# Side-chain replacements in a minibinder against a hemoglobin-like protein

The target was a hemoglobin-like oxygen-binding protein from Gammaproteobacteria.

Target sequence: MGLFSLLNKSKKTSSDTTPSTPYEAIGGEETVKLIANRFYDIMEQDPMAEELLAIHPQPMDRIRHVFFLYLTMWLGGPNEFEKQFGHPRLRARHLGFAVTPVLKRQWMYCMRKAMLQSVHDITLAEKLLEALDQLAEHMINTEQ

Starting binder sequence: MTYVEELEKALEDALDEGDILYVFLVSDMLRATYLVSGDSKVKSKAWRLIKKASKVIDKYIREN

Computed backbone of the complex, before any changes:
Amino acid sequence: MGLFSLLNKSKKTSSDTTPSTPYEAIGGEETVKLIANRFYDIMEQDPMAEELLAIHPQPMDRIRHVFFLYLTMWLGGPNEFEKQFGHPRLRARHLGFAVTPVLKRQWMYCMRKAMLQSVHDITLAEKLLEALDQLAEHMINTEQ
Amino acid sequence: MTYVEELEKALEDALDEGDILYVFLVSDMLRATYLVSGDSKVKSKAWRLIKKASKVIDKYIREN
Repeated sequence: MGLFSLLNKSKKTSSDTTPSTPYEAIGGEETVKLIANRFYDIMEQDPMAEELLAIHPQPMDRIRHVFFLYLTMWLGGPNEFEKQFGHPRLRARHLGFAVTPVLKRQWMYCMRKAMLQSVHDITLAEKLLEALDQLAEHMINTEQ
Repeated sequence: MTYVEELEKALEDALDEGDILYVFLVSDMLRATYLVSGDSKVKSKAWRLIKKASKVIDKYIREN
């Protein structure tokens, strides 16, 4: 418990108060849990997501947790997703074929509502939603 | 290595290996981080890699 513990503590300086990842910037684990759960609550309850809900296998208890882990990884948080599921890969069909404009629109509708309800910094939420547009195609494929 | 540098390395490696599906994922993660970053010099390298990835992905989609 001697010198090595002290050396490990001294290696943590960088550019100070600025978050180093989007995960830290939006509030870490607590915020991502809210986003993931609200995303699926909205999908289950809001008629604007009717077609998206229809393609989801039931029950959705496990997919809520899997989405939390995936989103955590995507934001730069702890990479528990890769530990449990291995190398994160898109299905090749997703990039060319399976995603419809309706499904992508509904996915983004749910994600936007969940983000704006969960992330205090609205400017940050809007920037991340811009990047999530491409993620929507990943998630529709992954959920199938 | 900073998080951005880790993503840049991962993206370079994925591009060199032709792991197109991982290129898609990592470029999206880098783009998200780029959008929230305040460091314009880091943004320059990250932006070049994102643009390269976009061209490779677009070519893949056109051909498949």

All structures, and all gains, losses and unchanged outcomes described here, were computed rather than measured.

## Contacts around target H87 to L90

The first variant combined D19A and F24Q in the binder. The loop residue D19 had formed a hydrogen bond to target H87 and a salt bridge with target R89, while F24 in helix 2 had rested against target L90 and H138. The pair was predicted to weaken binding, and no reliable binding arrangement emerged. Loss of charge pairing, nonpolar surface or both may have been responsible.

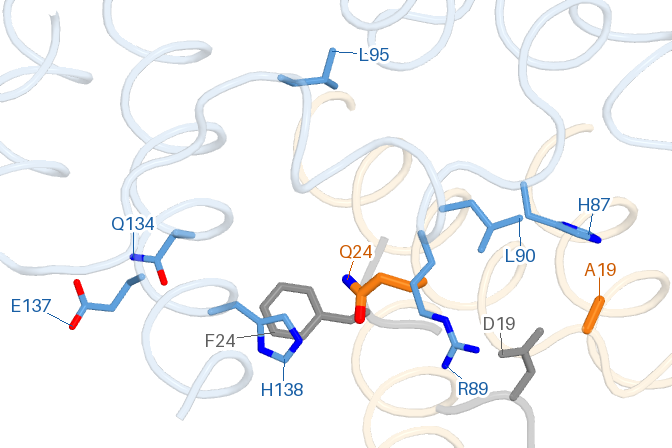
Binder F24Q and D19A, with old side chains in gray, new ones in orange and target residues, including H87, R89, L90 and H138, in blue. Each close-up shows one of several predicted models, with close polar atoms joined by dashes; only those that persist from model to model count as bonds in the text.

Y22K and L25T replaced binder residues that both touched target P88, with the tyrosine also reaching target H87. This variant came out behind the starting sequence in the prediction. Its placement on the target was uncertain, possibly because lysine and threonine covered the proline ring less well.

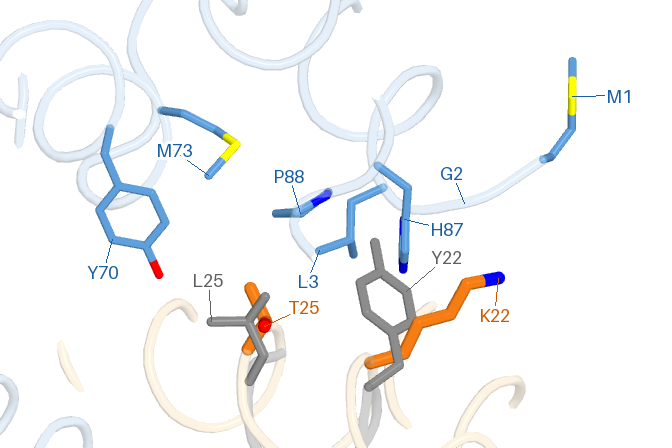
Binder L25T and Y22K near target Y70, M73, H87 and P88.

Y22K was then made alone, removing the ring beside target H87 and P88 while retaining binder L25. It was predicted to be damaging and again gave no dependable complex. The lysine was therefore sufficient for a loss, suggesting that a flexible, charged chain substituted poorly for the aromatic ring.

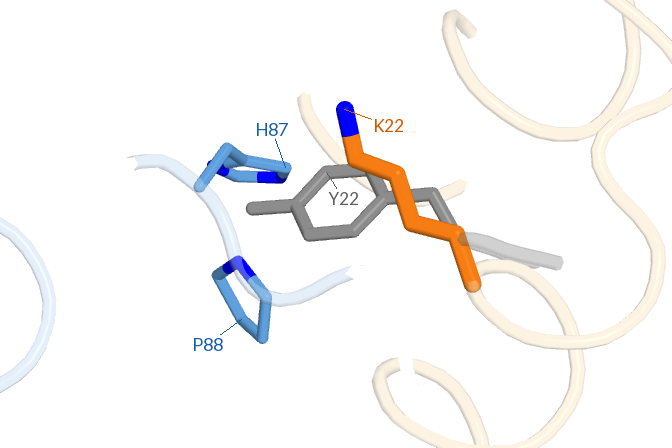
Binder Y22K beside target H87 and P88.

## Helix 2 and the flanking helices

D28S was paired with I61Y. Binder D28 had hydrogen-bonded to target W74 and touched target A131, whereas I61 in helix 3 had no persistent partner. The combination was predicted to strengthen binding greatly and became the parent sequence. S28 kept the hydrogen bond and met target L135, Y61 reached target L95, and binder L21 and L25 gained contacts with target R89 and Y70, respectively. Serine may have avoided the cost of burying a charge among nonpolar residues, although its contribution was not separated from the tyrosine's.

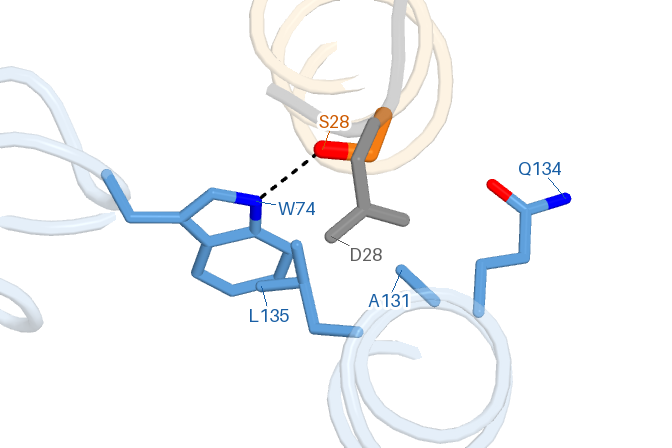
Binder D28S among target W74, A131, Q134 and L135.

L21D and V36I altered opposite ends of helix 2, where L21 had touched target R89, R91 and A92, and V36 had touched target P22, L124 and L128. The pair was predicted to be tolerated, with no clear gain, and was not kept. D21 lay against target H87 and R89, and I36 retained the valine's partners, consistent with their similar chemistry. Binder D19 lost its salt bridge, perhaps offset by new contacts such as that of binder Y3 with target P22.

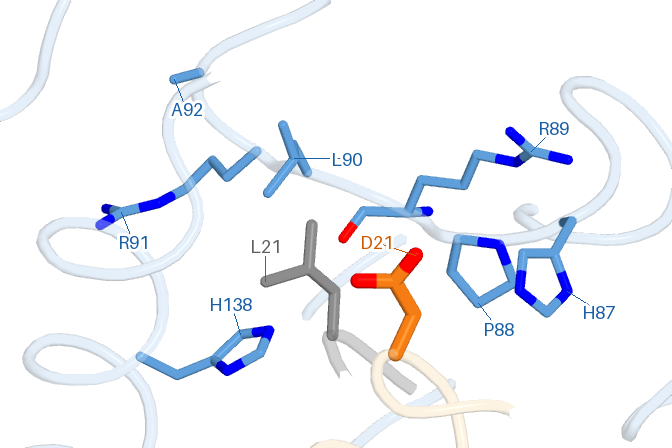
Binder L21D near target H87, R89, R91 and A92.

L35Y changed a binder leucine that made a backbone hydrogen bond to target K127 and lay against target E130. The variant came out far behind in the prediction. Y35 still touched target K127 but lacked both original interactions, and binder Y22 lost contact with target P88. The larger ring may have disturbed the seating of the whole helix.

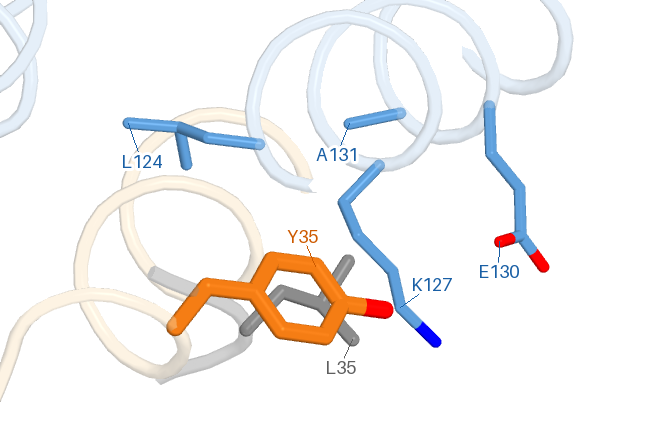
Binder L35Y with target L124, K127, E130 and A131.

F24I and Y61K removed aromatic rings from the binder, the first lying against target Q134, L135 and H138 and the second against target L95. Together they were predicted to be advantageous, and both entered the parent sequence. I24 contacted target H138, M139 and T142, K61 met target H138 and N141, and binder M29 and Y60 reached target M73 and T142, respectively. Closer engagement around target H138 plausibly outweighed losses that included the hydrogen bond from binder D19 to target H87, but neither replacement was tested alone.

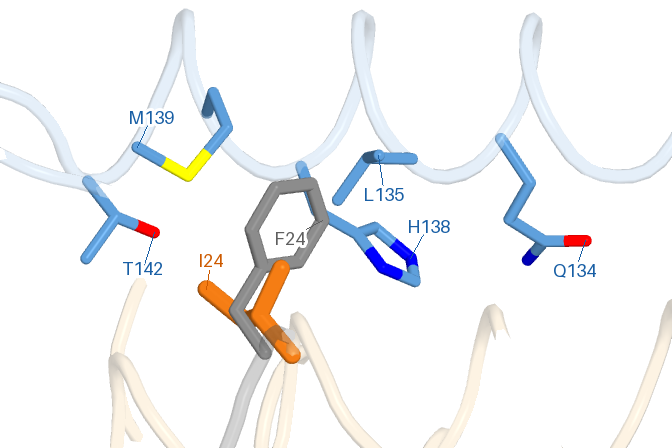
Binder F24I with target Q134, L135, H138, M139 and T142.

E6L replaced a glutamate in binder helix 1 that had no lasting contact with the target. The prediction was essentially unchanged, and the parent sequence was retained. The leucine likewise found no steady partner, so this position probably contributed little to the interface.

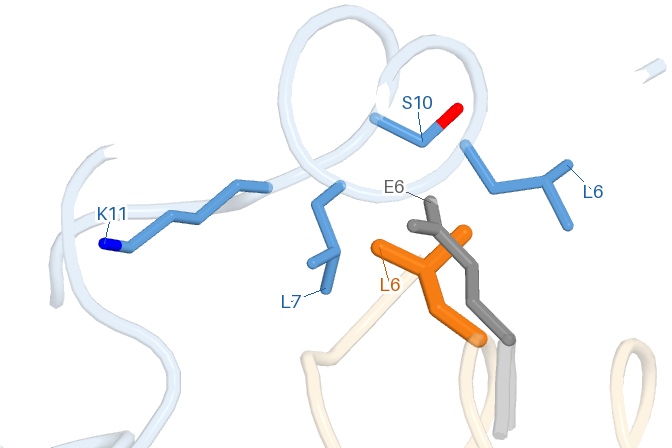
Binder E6L near target L6, L7, S10 and K11.

R31Y exchanged a helix 2 arginine that had touched target A131 and hydrogen-bonded to target Q134. It came out ahead in the prediction and was carried forward. Y31 lay across target E130, A131 and Q134 and hydrogen-bonded to the glutamate, while binder K61 gained a hydrogen bond to target H138. Tyrosine probably suited this helical surface by offering a broad, rigid face together with a polar group.

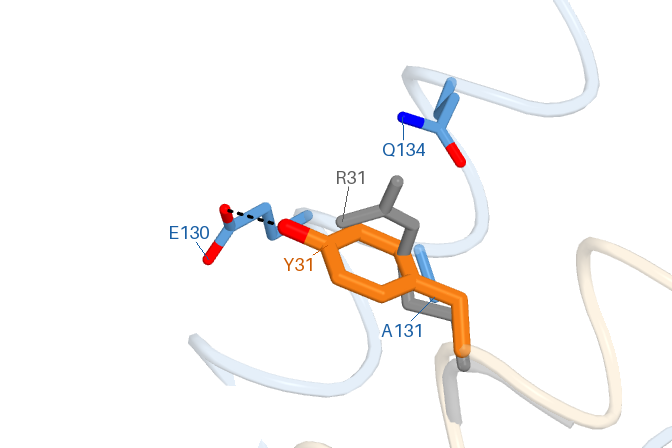
Binder R31Y against target E130, A131 and Q134.

L25Q and M29Y were introduced where binder L25 had touched target R91 and M29 had rested on target M73 and W74. They were predicted to weaken binding sharply. Q25 hydrogen-bonded to target Y70 and Y29 contacted target L3 and W74, but binder K61 lost its hydrogen bond. The new interactions may not have repaid the cost of burying a polar amide or accommodating a rigid ring.

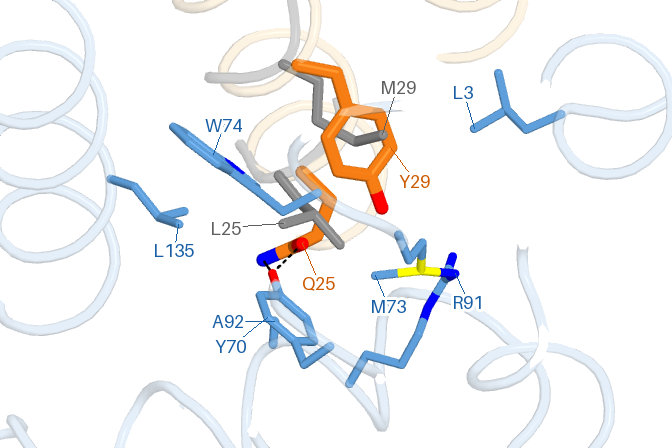
Binder L25Q and M29Y with target L3, Y70, M73, W74 and R91.

## The edges of the interface

In binder helix 3, I57V shortened a residue that only grazed target H138, and Y60L removed a ring lying against target T142. This variant fell far behind the parent sequence in the prediction. V57 remained marginally in contact, L60 had no stable partner, and binder L21 lost touch with target M139. The shorter reach at position 60 was a plausible cause, though an effect of V57 could not be excluded.

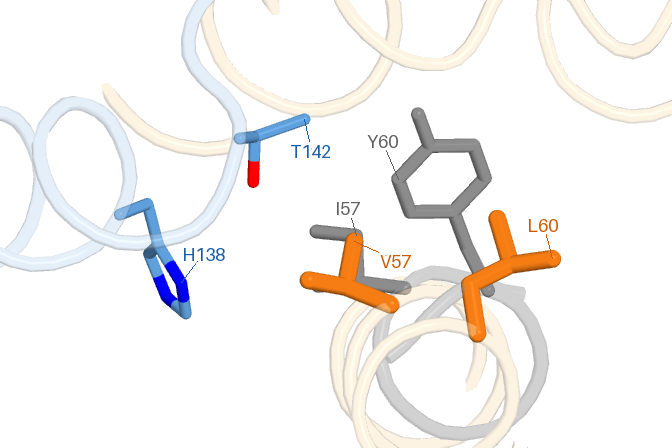
Binder I57V and Y60L near target H138 and T142.

Y3L and E17Y both lay in binder helix 1. Y3 had contacted target T21, P22 and G76, hydrogen-bonding to the glycine backbone, and E17 had formed a salt bridge with target R89. The pair was predicted to be damaging. The leucine still touched target T21 and G76 but lacked the hydrogen bond, and Y17 only brushed target R89. Either missing polar interaction could have accounted for the decline.

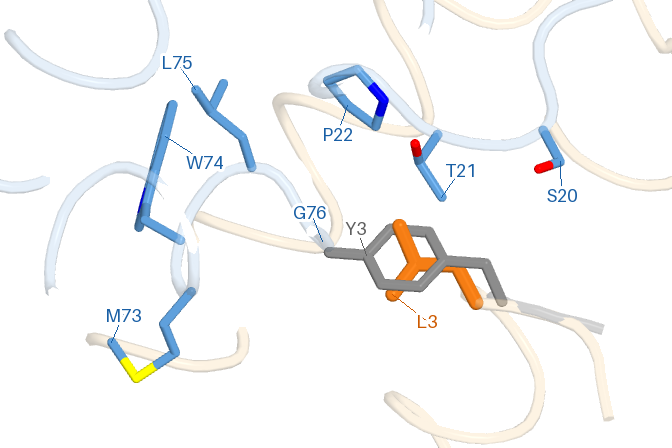
Binder Y3L with target T21, P22 and G76.

## The surface around target W74 and A131

E17H and S28F changed the binder glutamate paired with target R89 and the serine that hydrogen-bonded to target W74 and touched target L135. A large weakening of binding was predicted. H17 touched the arginine without a salt bridge, and F28 contacted target W74, A131, L132 and L135 without the hydrogen bond. The binder shifted, and its I24 lost contact with target M139 and T142. The bulky ring may have forced this movement, although the histidine could also have contributed.

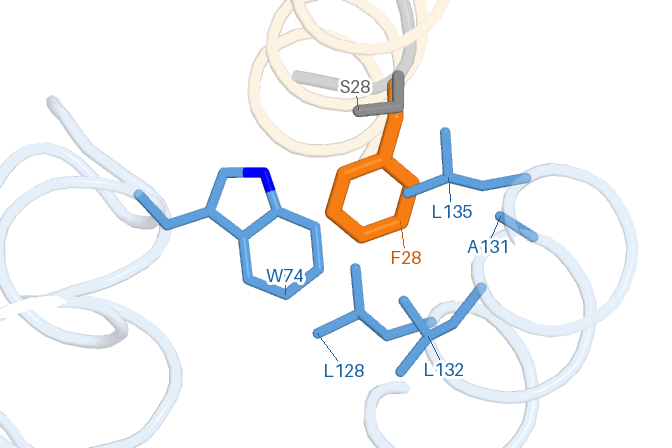
Binder S28F among target W74, A131, L132 and L135.

L35Y was made in the updated parent sequence, where the leucine touched target K127 and E130 and formed a backbone hydrogen bond to the lysine. It was predicted to be strongly damaging. Y35 kept only its packing against target K127, and binder Y31 lost contact with target Q134. Similar results in both backgrounds suggested that tyrosine fitted this site poorly.

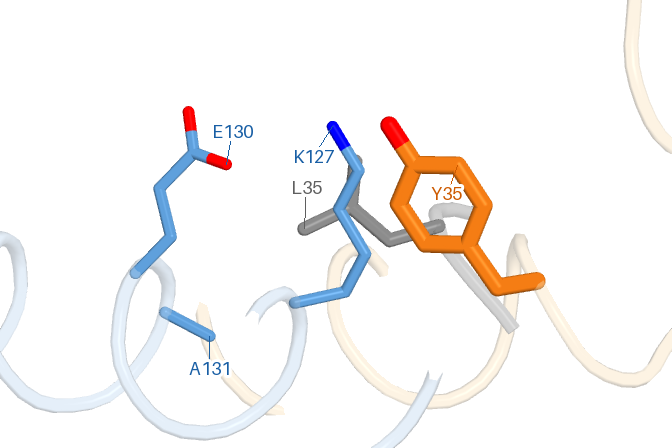
Binder L35Y beside target K127, E130 and A131.

L25S and A32V replaced binder residues resting against target R91 and W74, respectively. The prediction placed this variant far behind, and its contacts could not be assigned with confidence. Serine may have removed useful nonpolar surface, or the branched valine may have crowded the tryptophan.

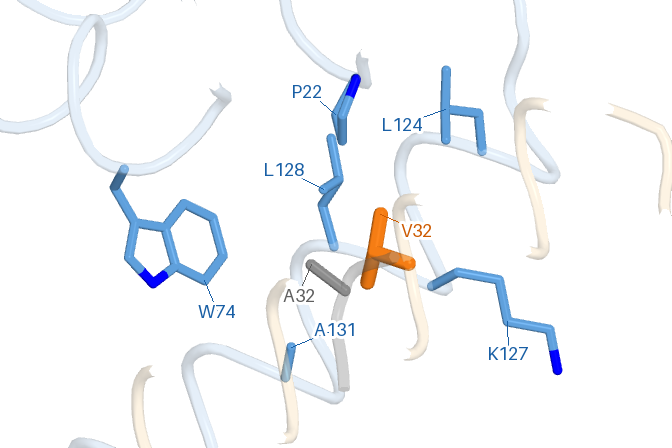
Binder A32V near target P22, W74, L128 and A131.

S28Q alone lengthened the binder side chain that hydrogen-bonded to target W74 and touched target L135. It was predicted to weaken binding substantially, and no well-defined complex resulted. Because glutamine can also form hydrogen bonds, its size was the likelier problem, in keeping with the variant containing F28.

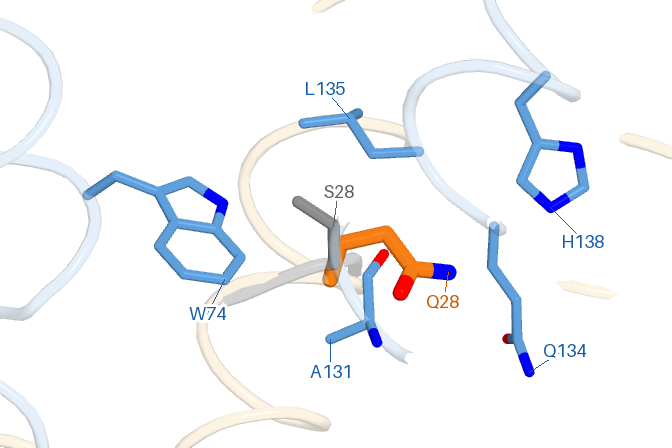
Binder S28Q with target W74, A131, Q134 and L135.

## The interface as a whole

The best design carried F24I, D28S, R31Y and I61K relative to the starting sequence. It came out far ahead of that sequence in the prediction, with a confidently modelled interface.

Final binder sequence: MTYVEELEKALEDALDEGDILYVILVSSMLYATYLVSGDSKVKSKAWRLIKKASKVIDKYKREN

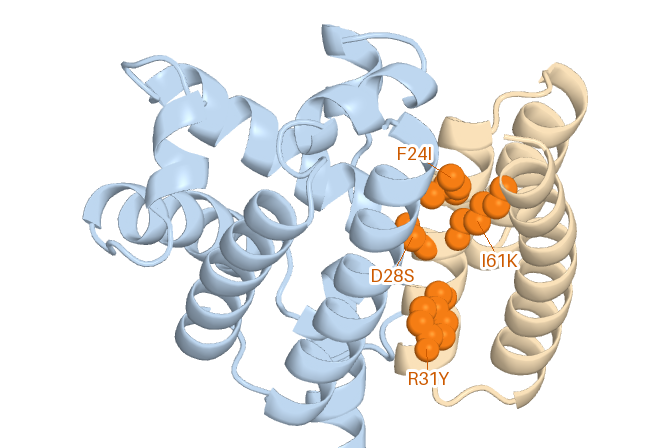
The final complex, with the target in pale blue, the binder in pale orange and side chains that differ from the start as orange spheres.

The predictions favored a binder whose helix 2 presented small residues to target W74: a hydrogen-bonding serine at position 28 and alanine at 32. They also favored tyrosine at 31 across target E130, A131 and Q134, leucine at 35 beside target K127, and tyrosine at 22 against target P88. Single replacements supported the choices at 22, 28, 31 and 35, while the other preferences rested on paired replacements and modelled contacts.

Around this center, the favored binder used nonpolar I24, L25, M29 and V36 for packing and acidic E17 and D19 to pair with target R89. At the edges, its Y3, Y60 and K61 reached target G76, T142 and H138, respectively. The predictions argued most directly against glutamine at 28, tyrosine at 35 and lysine at 22. With less certainty, they also disfavored polar residues at 25, added bulk at 28, 29 or 32, removal of the acids facing target R89, and leucine in place of the tyrosines at 3 and 60.